The binder, a helical miniprotein of 74 residues, covered a patch of helix and loop on an archaeal KaiC-like domain-containing protein. This surface offered exposed hydrophobic side chains, bordered by backbone groups and charged residues.

Target sequence, possibly one domain of the protein: MDLIEEVKNKQIVLVVLPKTQYTNKLIEVVKAVDVVSNKVCYVCLNKPYNSIIDNLKANNLDLDKYFFIDVLTSTVKTPEPTDNCEFVQSPSALTDISLAFTKAVQEMNCNNVLFDAISTLTIYQDIGEIIKFTQNLMTKARVSGVKSVYIALKEDSDELVKDLTMFVDGVVELG

Starting binder sequence: DYFEFLPEVFAQLPTEESKRKFRKLLREGMLELYRRFVDAGEIDFEALKEFLAKHGMPDENDARIFYDVLKALQ

Folding the sequences together gives this model.
Amino acid sequence: MDLIEEVKNKQIVLVVLPKTQYTNKLIEVVKAVDVVSNKVCYVCLNKPYNSIIDNLKANNLDLDKYFFIDVLTSTVKTPEPTDNCEFVQSPSALTDISLAFTKAVQEMNCNNVLFDAISTLTIYQDIGEIIKFTQNLMTKARVSGVKSVYIALKEDSDELVKDLTMFVDGVVELG
Amino acid sequence: DYFEFLPEVFAQLPTEESKRKFRKLLREGMLELYRRFVDAGEIDFEALKEFLAKHGMPDENDARIFYDVLKALQ
Repeated sequence: MDLIEEVKNKQIVLVVLPKTQYTNKLIEVVKAVDVVSNKVCYVCLNKPYNSIIDNLKANNLDLDKYFFIDVLTSTVKTPEPTDNCEFVQSPSALTDISLAFTKAVQEMNCNNVLFDAISTLTIYQDIGEIIKFTQNLMTKARVSGVKSVYIALKEDSDELVKDLTMFVDGVVELG
Repeated sequence: DYFEFLPEVFAQLPTEESKRKFRKLLREGMLELYRRFVDAGEIDFEALKEFLAKHGMPDENDARIFYDVLKALQ
């Protein structure tokens, strides 16, 4: 299944990766999202903002094309404010992540939202809450005409992947 | 790295009860956990065990899991 064609042609895509291939396959997913998008909201759920921007720079991607939502940095320090990143106090604060999502879509004009990785939230919140949260964001994306791509690590939760598969428009298994 | 530590601990916790307690710890004590046991760089098992018990994780086997993962990442 061609990753770029799925991300281009489907409004909401679930990308399933093996945990052992995450580092190698992540940039392939990011590049696919980048090429089909005008402005990307990158949701930093697994690695913090500073690690993500270093990775994008190393791969020659234009940082001006991105708005970031970081749920990790504030858990260990007070982040330096920036215009291109919304810092949420913790990955457990699902309401605040949803508000940041709305800002990215409505105020920052993002036309695609990449979740890296939605399955990481399972260490911070019950799976049922994450499923409900994610479905609400998918509804918001559909109403707004915004694409979104959800990365899930295969080993983190079969239940989450199974439930999300029923709500997305396409599923891509990499690796 | 601190954000590699947390998923690894969660994966090794043996019961859903321990995992639920871990989530509660992260909601209440993430900053203190980081500052004392990750950023400071030295790991005292008895201090870690006392901290975990304070935040609702009194099981010594869970504390051993935390300790072993921290040591492996140094």

At one side of the patch, target Val76 met binder Tyr2, Phe3, Leu31 and Tyr34. At the other, the target stretch from Thr122 to Asp126 met binder Pro7, Phe10, Arg23, Leu26 and Met30.

All structures and effects on binding were computed, not measured, with each verdict reflecting how a structure prediction model judged the interface. Each variant was made from, and compared with, the best design up to that point, called the parent sequence.

## Variant 1: F3L

Phe3, in the binder's first helix, lay against target Pro48, Leu72 and Val76. With leucine there, the design ranked worse. Leu3 made no lasting contact with the target, although binder Tyr2 now reached target Pro48. Leucine is hydrophobic too, but it was probably too small to span the patch covered by the ring.

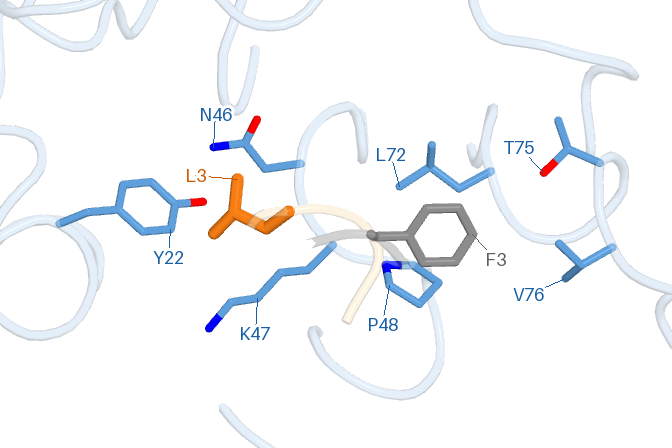
The F3L substitution near target Pro48, Leu72 and Val76, with the old side chain in gray, the new one in orange and target residues in blue. Only one of the repeated predictions is pictured each time, with dashes for its possible hydrogen bonds; the discussion ignores those that don't recur across predictions.

## Variant 2: F3M/L6A/R23Q

Along with Phe3, this variant replaced binder Leu6, which grazed target Ile123 and Tyr124, and binder Arg23. The arginine lay along target Ile123 to Gln125, hydrogen-bonded to the Thr122 backbone and formed a salt bridge with Asp126. The variant ranked far worse, and the binder could not be placed reliably. Both hydrophobic and polar interactions may have suffered, but their shares could not be separated.

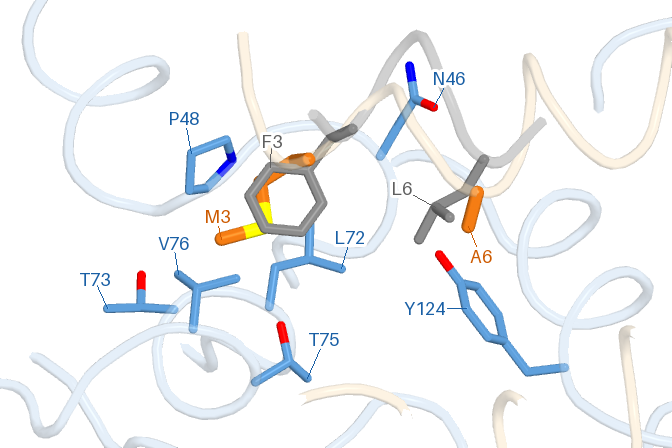
F3M and L6A, shown with target Pro48, Leu72, Val76 and Tyr124.

## Variant 3: V38G/D39G/Y67H

Binder Val38 in the third helix, Asp39 in the following loop and Tyr67 in the fifth helix had no consistent contact with the target. Replacing them gave a design that ranked better and became the parent sequence.

The new residues also stayed off the target, but contacts shifted elsewhere. Binder Leu6 settled against target Tyr124, and binder Arg23 gained a hydrogen bond to the target's Ile123 backbone. Binder Met30 and Tyr34 lost touch with target Thr75 and Val76, respectively. Flexible glycines may have let the helices adjust, though the contacts gave no clear explanation and no single substitution could be credited.

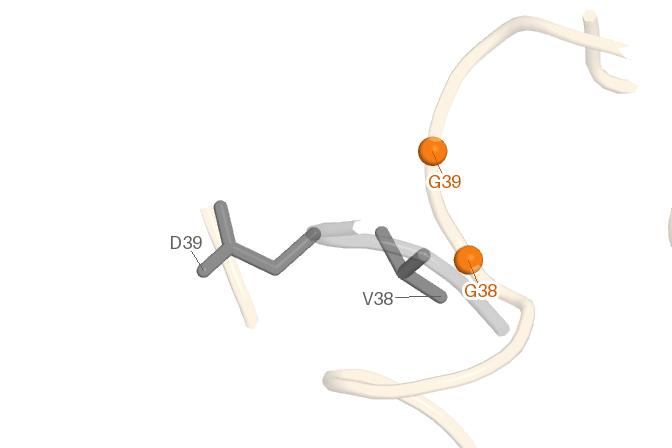
V38G and D39G, with the old binder laid onto the new pose and no target residue near enough to draw.

## Variant 4: E4H/L6W/F10R

In the first helix, binder Glu4 formed a salt bridge with target Lys47, while binder Leu6 and Phe10 rested on target Tyr124 and Ile123, respectively. This combination ranked far worse and yielded no dependable binding mode. The loss of a charge pair, crowding by tryptophan or a charge placed against a hydrophobic side chain could each have contributed.

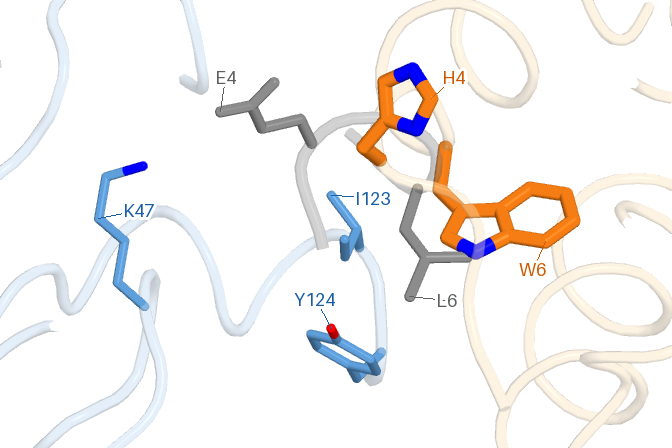
E4H and L6W near target Lys47, Ile123 and Tyr124, with the variant laid onto the parent's pose.

## Variant 5: L26F

Leu26, in the binder's second helix, touched target Tyr124. Phenylalanine ranked better at this position and was carried forward. Its ring kept that contact and also reached target Pro91, and this broader fit probably helped, since aromatic rings sit well against both proline and tyrosine.

Elsewhere, binder Phe10 reached target Thr122, binder Arg35 hydrogen-bonded to the backbone of target Val76, and the starting design's salt bridge from binder Arg23 to target Asp126 reappeared. Arg23 gave up its bond to the target's Ile123 backbone, and binder Glu8 lost a salt bridge with target Lys19.

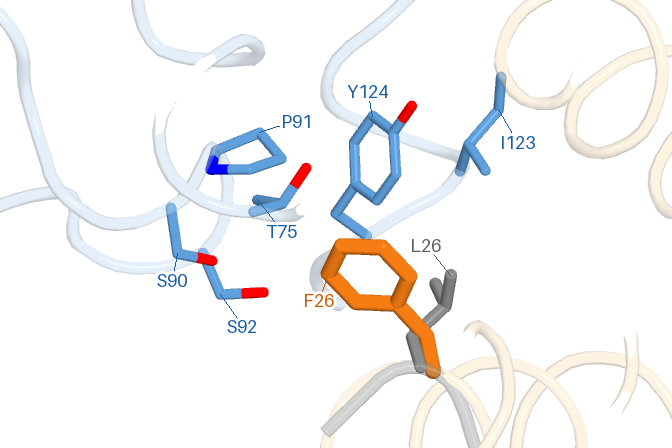
L26F among target Ser90, Pro91, Ser92 and Tyr124.

## Variant 6: F22M/R23H

Binder Phe22 leaned on target Ile123, while its neighbor Arg23 hydrogen-bonded to the backbone of target Thr122 and Gln125 and paired with Asp126. The double substitution ranked far worse, leaving the binder's position uncertain. Histidine, shorter and mostly uncharged, probably could not replace arginine, though losing the Phe22 ring may also have mattered.

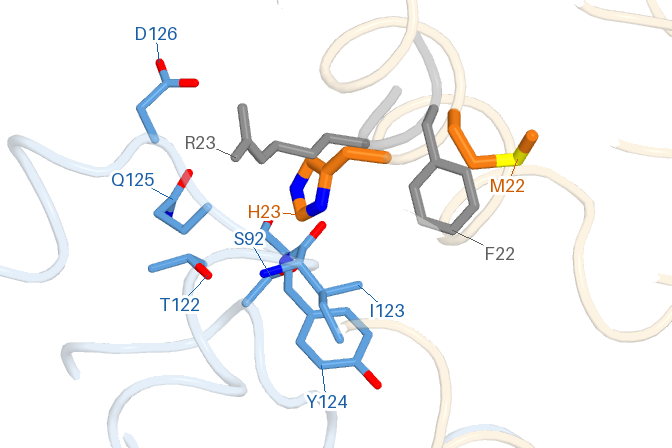
F22M and R23H beside target Thr122 to Asp126, with the variant superimposed on the parent's pose.

## Variant 7: Y2E/F26L

Binder Tyr2 contacted target Val76, and binder Phe26 spanned target Pro91 and Tyr124. Changing both made the design rank far worse, with no trustworthy model of the complex. Earlier designs had docked with Leu26, so suspicion fell on the charged glutamate beside a valine, but Y2E was not tested alone.

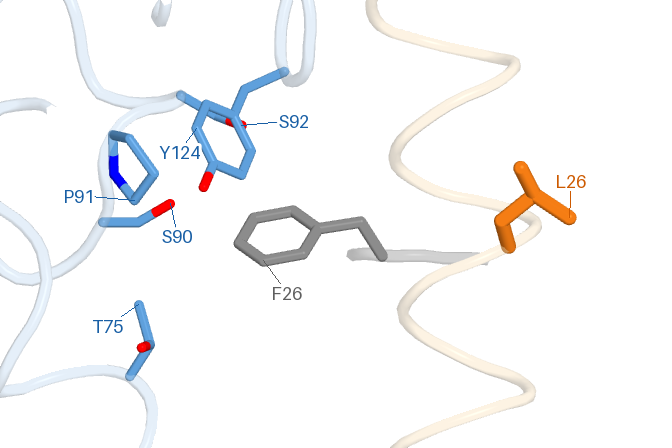
F26L near target Pro91 and Tyr124, with the variant laid onto the parent's pose.

## Variant 8: R23E

This substitution reversed the charge of binder Arg23, the partner of target Asp126 and the nearby backbone. It ranked far worse, and the prediction settled on no convincing arrangement. Glutamate cannot donate hydrogen bonds to backbone carbonyls and would be expected to repel the aspartate.

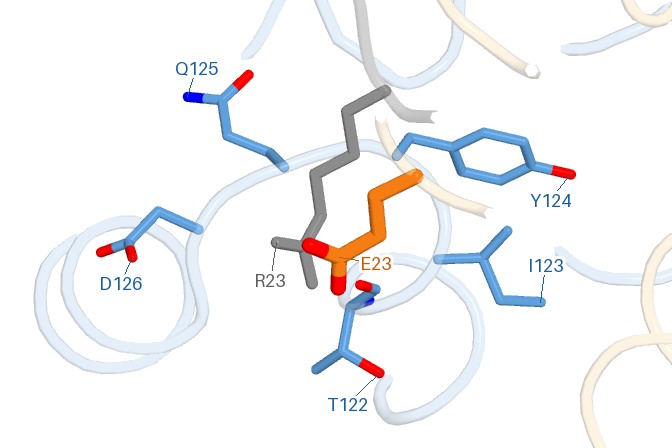
R23E beside target Thr122, Gln125 and Asp126.

## Variant 9: P7R/A47E

Pro7, in the binder's first helix, only brushed target Ile123, and Ala47, in its fourth, had no regular target partner. The variant ranked better, and both substitutions entered the parent sequence.

Arg7 lay against target Asn46 and Ile123 and hydrogen-bonded to both the backbone and the side chain of Asn46. Binder Glu47 stayed out of the interface. The arginine's reach to a polar loop made it the likelier contributor, and removing a proline may have steadied the helix, but neither substitution was isolated.

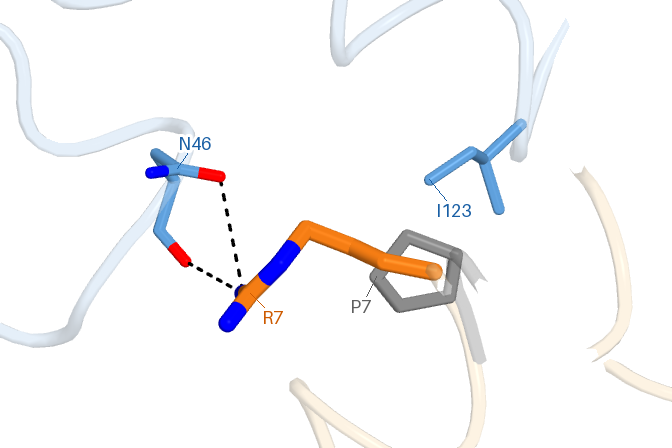
P7R with target Asn46 and Ile123.

## Variant 10: R23L

Besides making polar bonds, binder Arg23 rested along target Ile123, Tyr124 and Gln125. Leucine in its place ranked far worse. No reliable docking emerged, which suggested that hydrophobic contact alone could not stand in for arginine's long, hydrogen-bonding side chain.

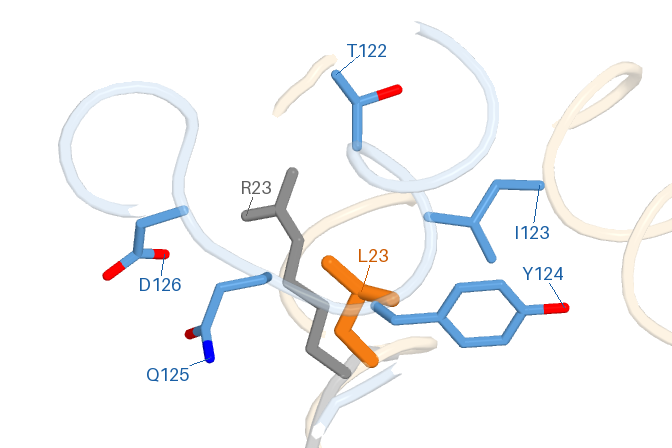
R23L alongside target Thr122 to Asp126, with the variant placed on the parent's pose.

## Variant 11: R23K

Lysine preserved the positive charge with which binder Arg23 met target Asp126 and the adjoining backbone. The design ranked far worse. Yet Lys23 was modelled with the same backbone hydrogen bonds, packing and salt bridge, so the contacts did not explain the drop. Perhaps arginine's flat guanidinium group met these partners with better geometry than a single amino group could.

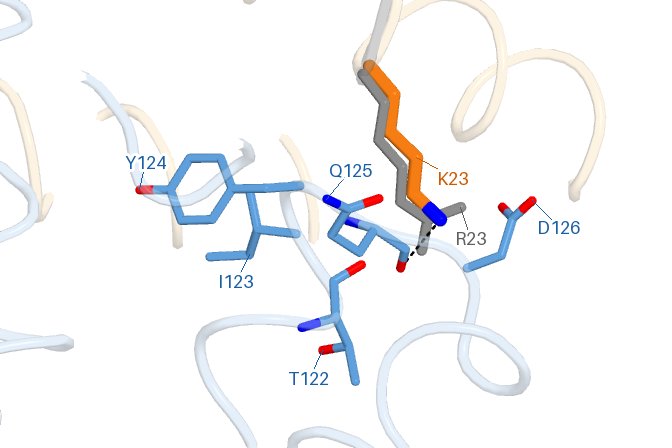
R23K with target Thr122, Gln125 and Asp126.

## Variant 12: F3S/F22W

Binder Phe3 covered target Pro48, Leu72 and Val76, and binder Phe22 adjoined target Ile123. Shrinking the first and enlarging the second gave a variant that ranked far worse and had no well-defined placement. Small, polar serine probably left the hydrophobic patch uncovered, in keeping with F3L, while tryptophan may have added crowding.

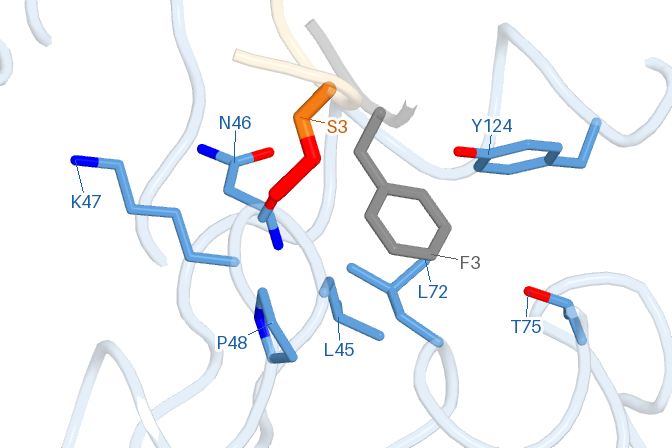
F3S near target Pro48, Leu72 and Thr75.

## Variant 13: F26D

Aspartate replaced the ring of binder Phe26, which had rested against target Pro91 and Tyr124. The result ranked far worse, and Asp26 held no stable contact. Binder Arg27 and Met30 now engaged target Thr75 and Tyr124, respectively, while binder Leu31 and Arg35 let go of target Val76. A short, charged side chain apparently suited this nonpolar spot poorly.

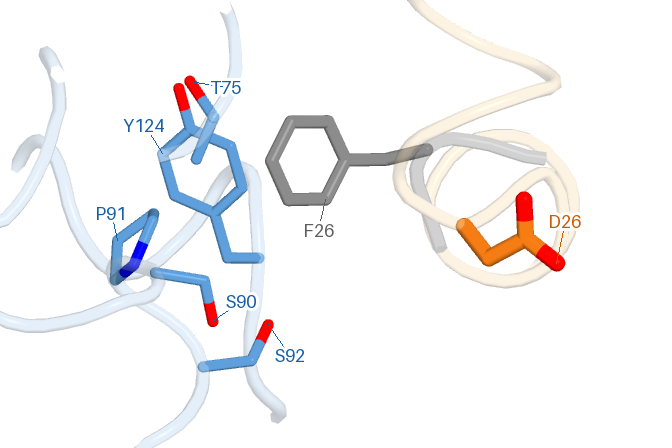
F26D shown with target Thr75, Pro91 and Tyr124.

## Variant 14: F3V/R23I

Binder Phe3 sat by target Pro48, Leu72 and Val76, and binder Arg23 ran along target Thr122 to Asp126. With branched aliphatic residues at both positions, the design ranked far worse. Its docking was unresolved, plausibly because both sides of the interface were disturbed at once.

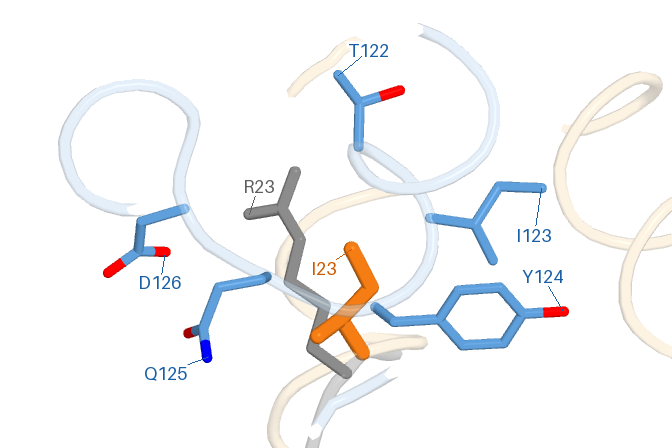
R23I by target Thr122 to Asp126, with the variant overlaid on the parent's pose.

## Variant 15: F10I

Phe10, in the binder's first helix, lay over target Thr122 and Ile123. The isoleucine variant ranked far worse, and the complex could not be modelled with confidence. Hydrophobicity alone seemed insufficient, perhaps because isoleucine lacks the ring's reach and flat face.

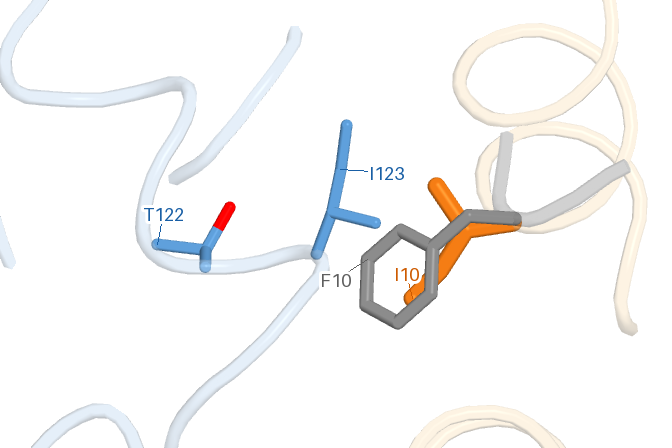
F10I next to target Thr122 and Ile123.

## Variant 16: F3W/F22L/L31E

Binder Phe3 and Leu31 shared target Val76, with Phe3 also touching target Pro48 and Leu72, while binder Phe22 met target Ile123. Together these substitutions ranked far worse and left the binding mode in doubt. An oversized ring, a shortened side chain and a charge beside valine were all possible causes.

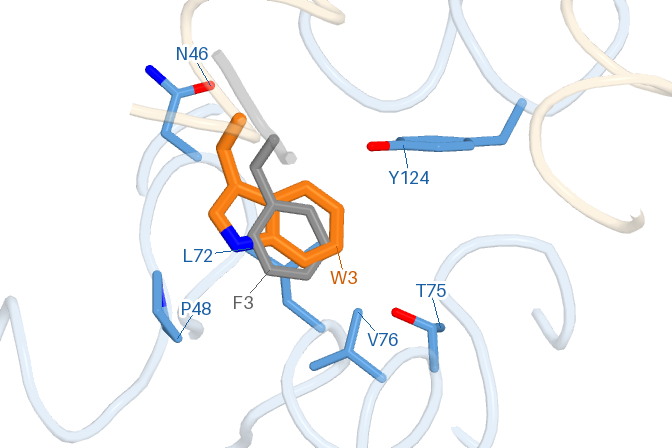
F3W among target Pro48, Leu72 and Val76.

## Variant 17: F10W

Tryptophan put a larger aromatic ring where binder Phe10 had contacted target Thr122 and Ile123. It ranked far worse. Trp10 kept those partners, but binder Phe22 lost target Ile123, and binder Arg35 lost its bond to the target's Val76 backbone. The extra bulk may have displaced other parts of the interface. Taken with F10I, this suggested a space closely matched to phenylalanine.

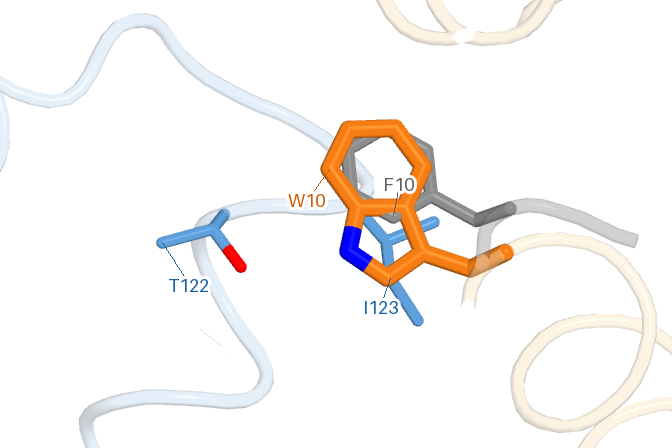
F10W beside target Thr122 and Ile123.

## What the predictions favored

The best design was variant 9, which carried P7R/L26F/V38G/D39G/A47E/Y67H. It ranked far better than the starting binder, and its interface was predicted with confidence.

Final binder sequence: DYFEFLREVFAQLPTEESKRKFRKLFREGMLELYRRFGGAGEIDFEELKEFLAKHGMPDENDARIFHDVLKALQ

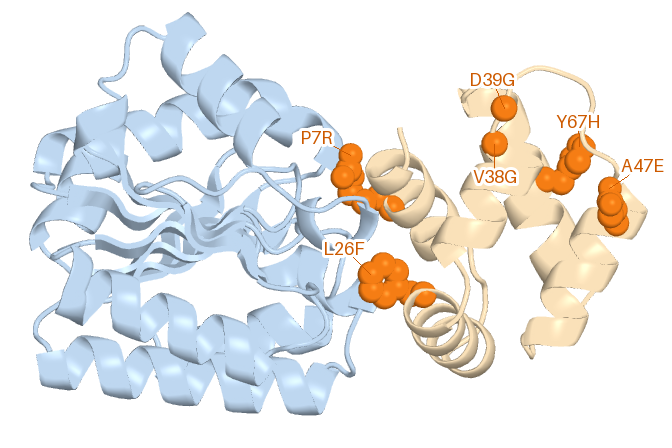
The final complex, with the target in pale blue, the binder in pale orange and side chains that differ from the start as orange spheres.

The predictions favored phenylalanine over the target's hydrophobic surfaces: binder Phe3 on target Pro48, Leu72 and Val76, binder Phe10 on target Thr122 and Ile123, and binder Phe26 on target Pro91 and Tyr124. Binder Tyr2, Leu6, Phe22 and Leu31 completed this face, although none was changed alone.

At the polar edges, they favored arginine. Binder Arg23 joined the target backbone and Asp126, and every variant that replaced it ranked far worse, even with lysine. Binder Arg7 reached target Asn46 and binder Arg35 reached the target's Val76 backbone, though their individual value was less certain.

For predicted binding, the changes to avoid were replacing Arg23, shrinking the rings at binder positions 3 and 10, enlarging the one at 10, and putting a negative charge at 26.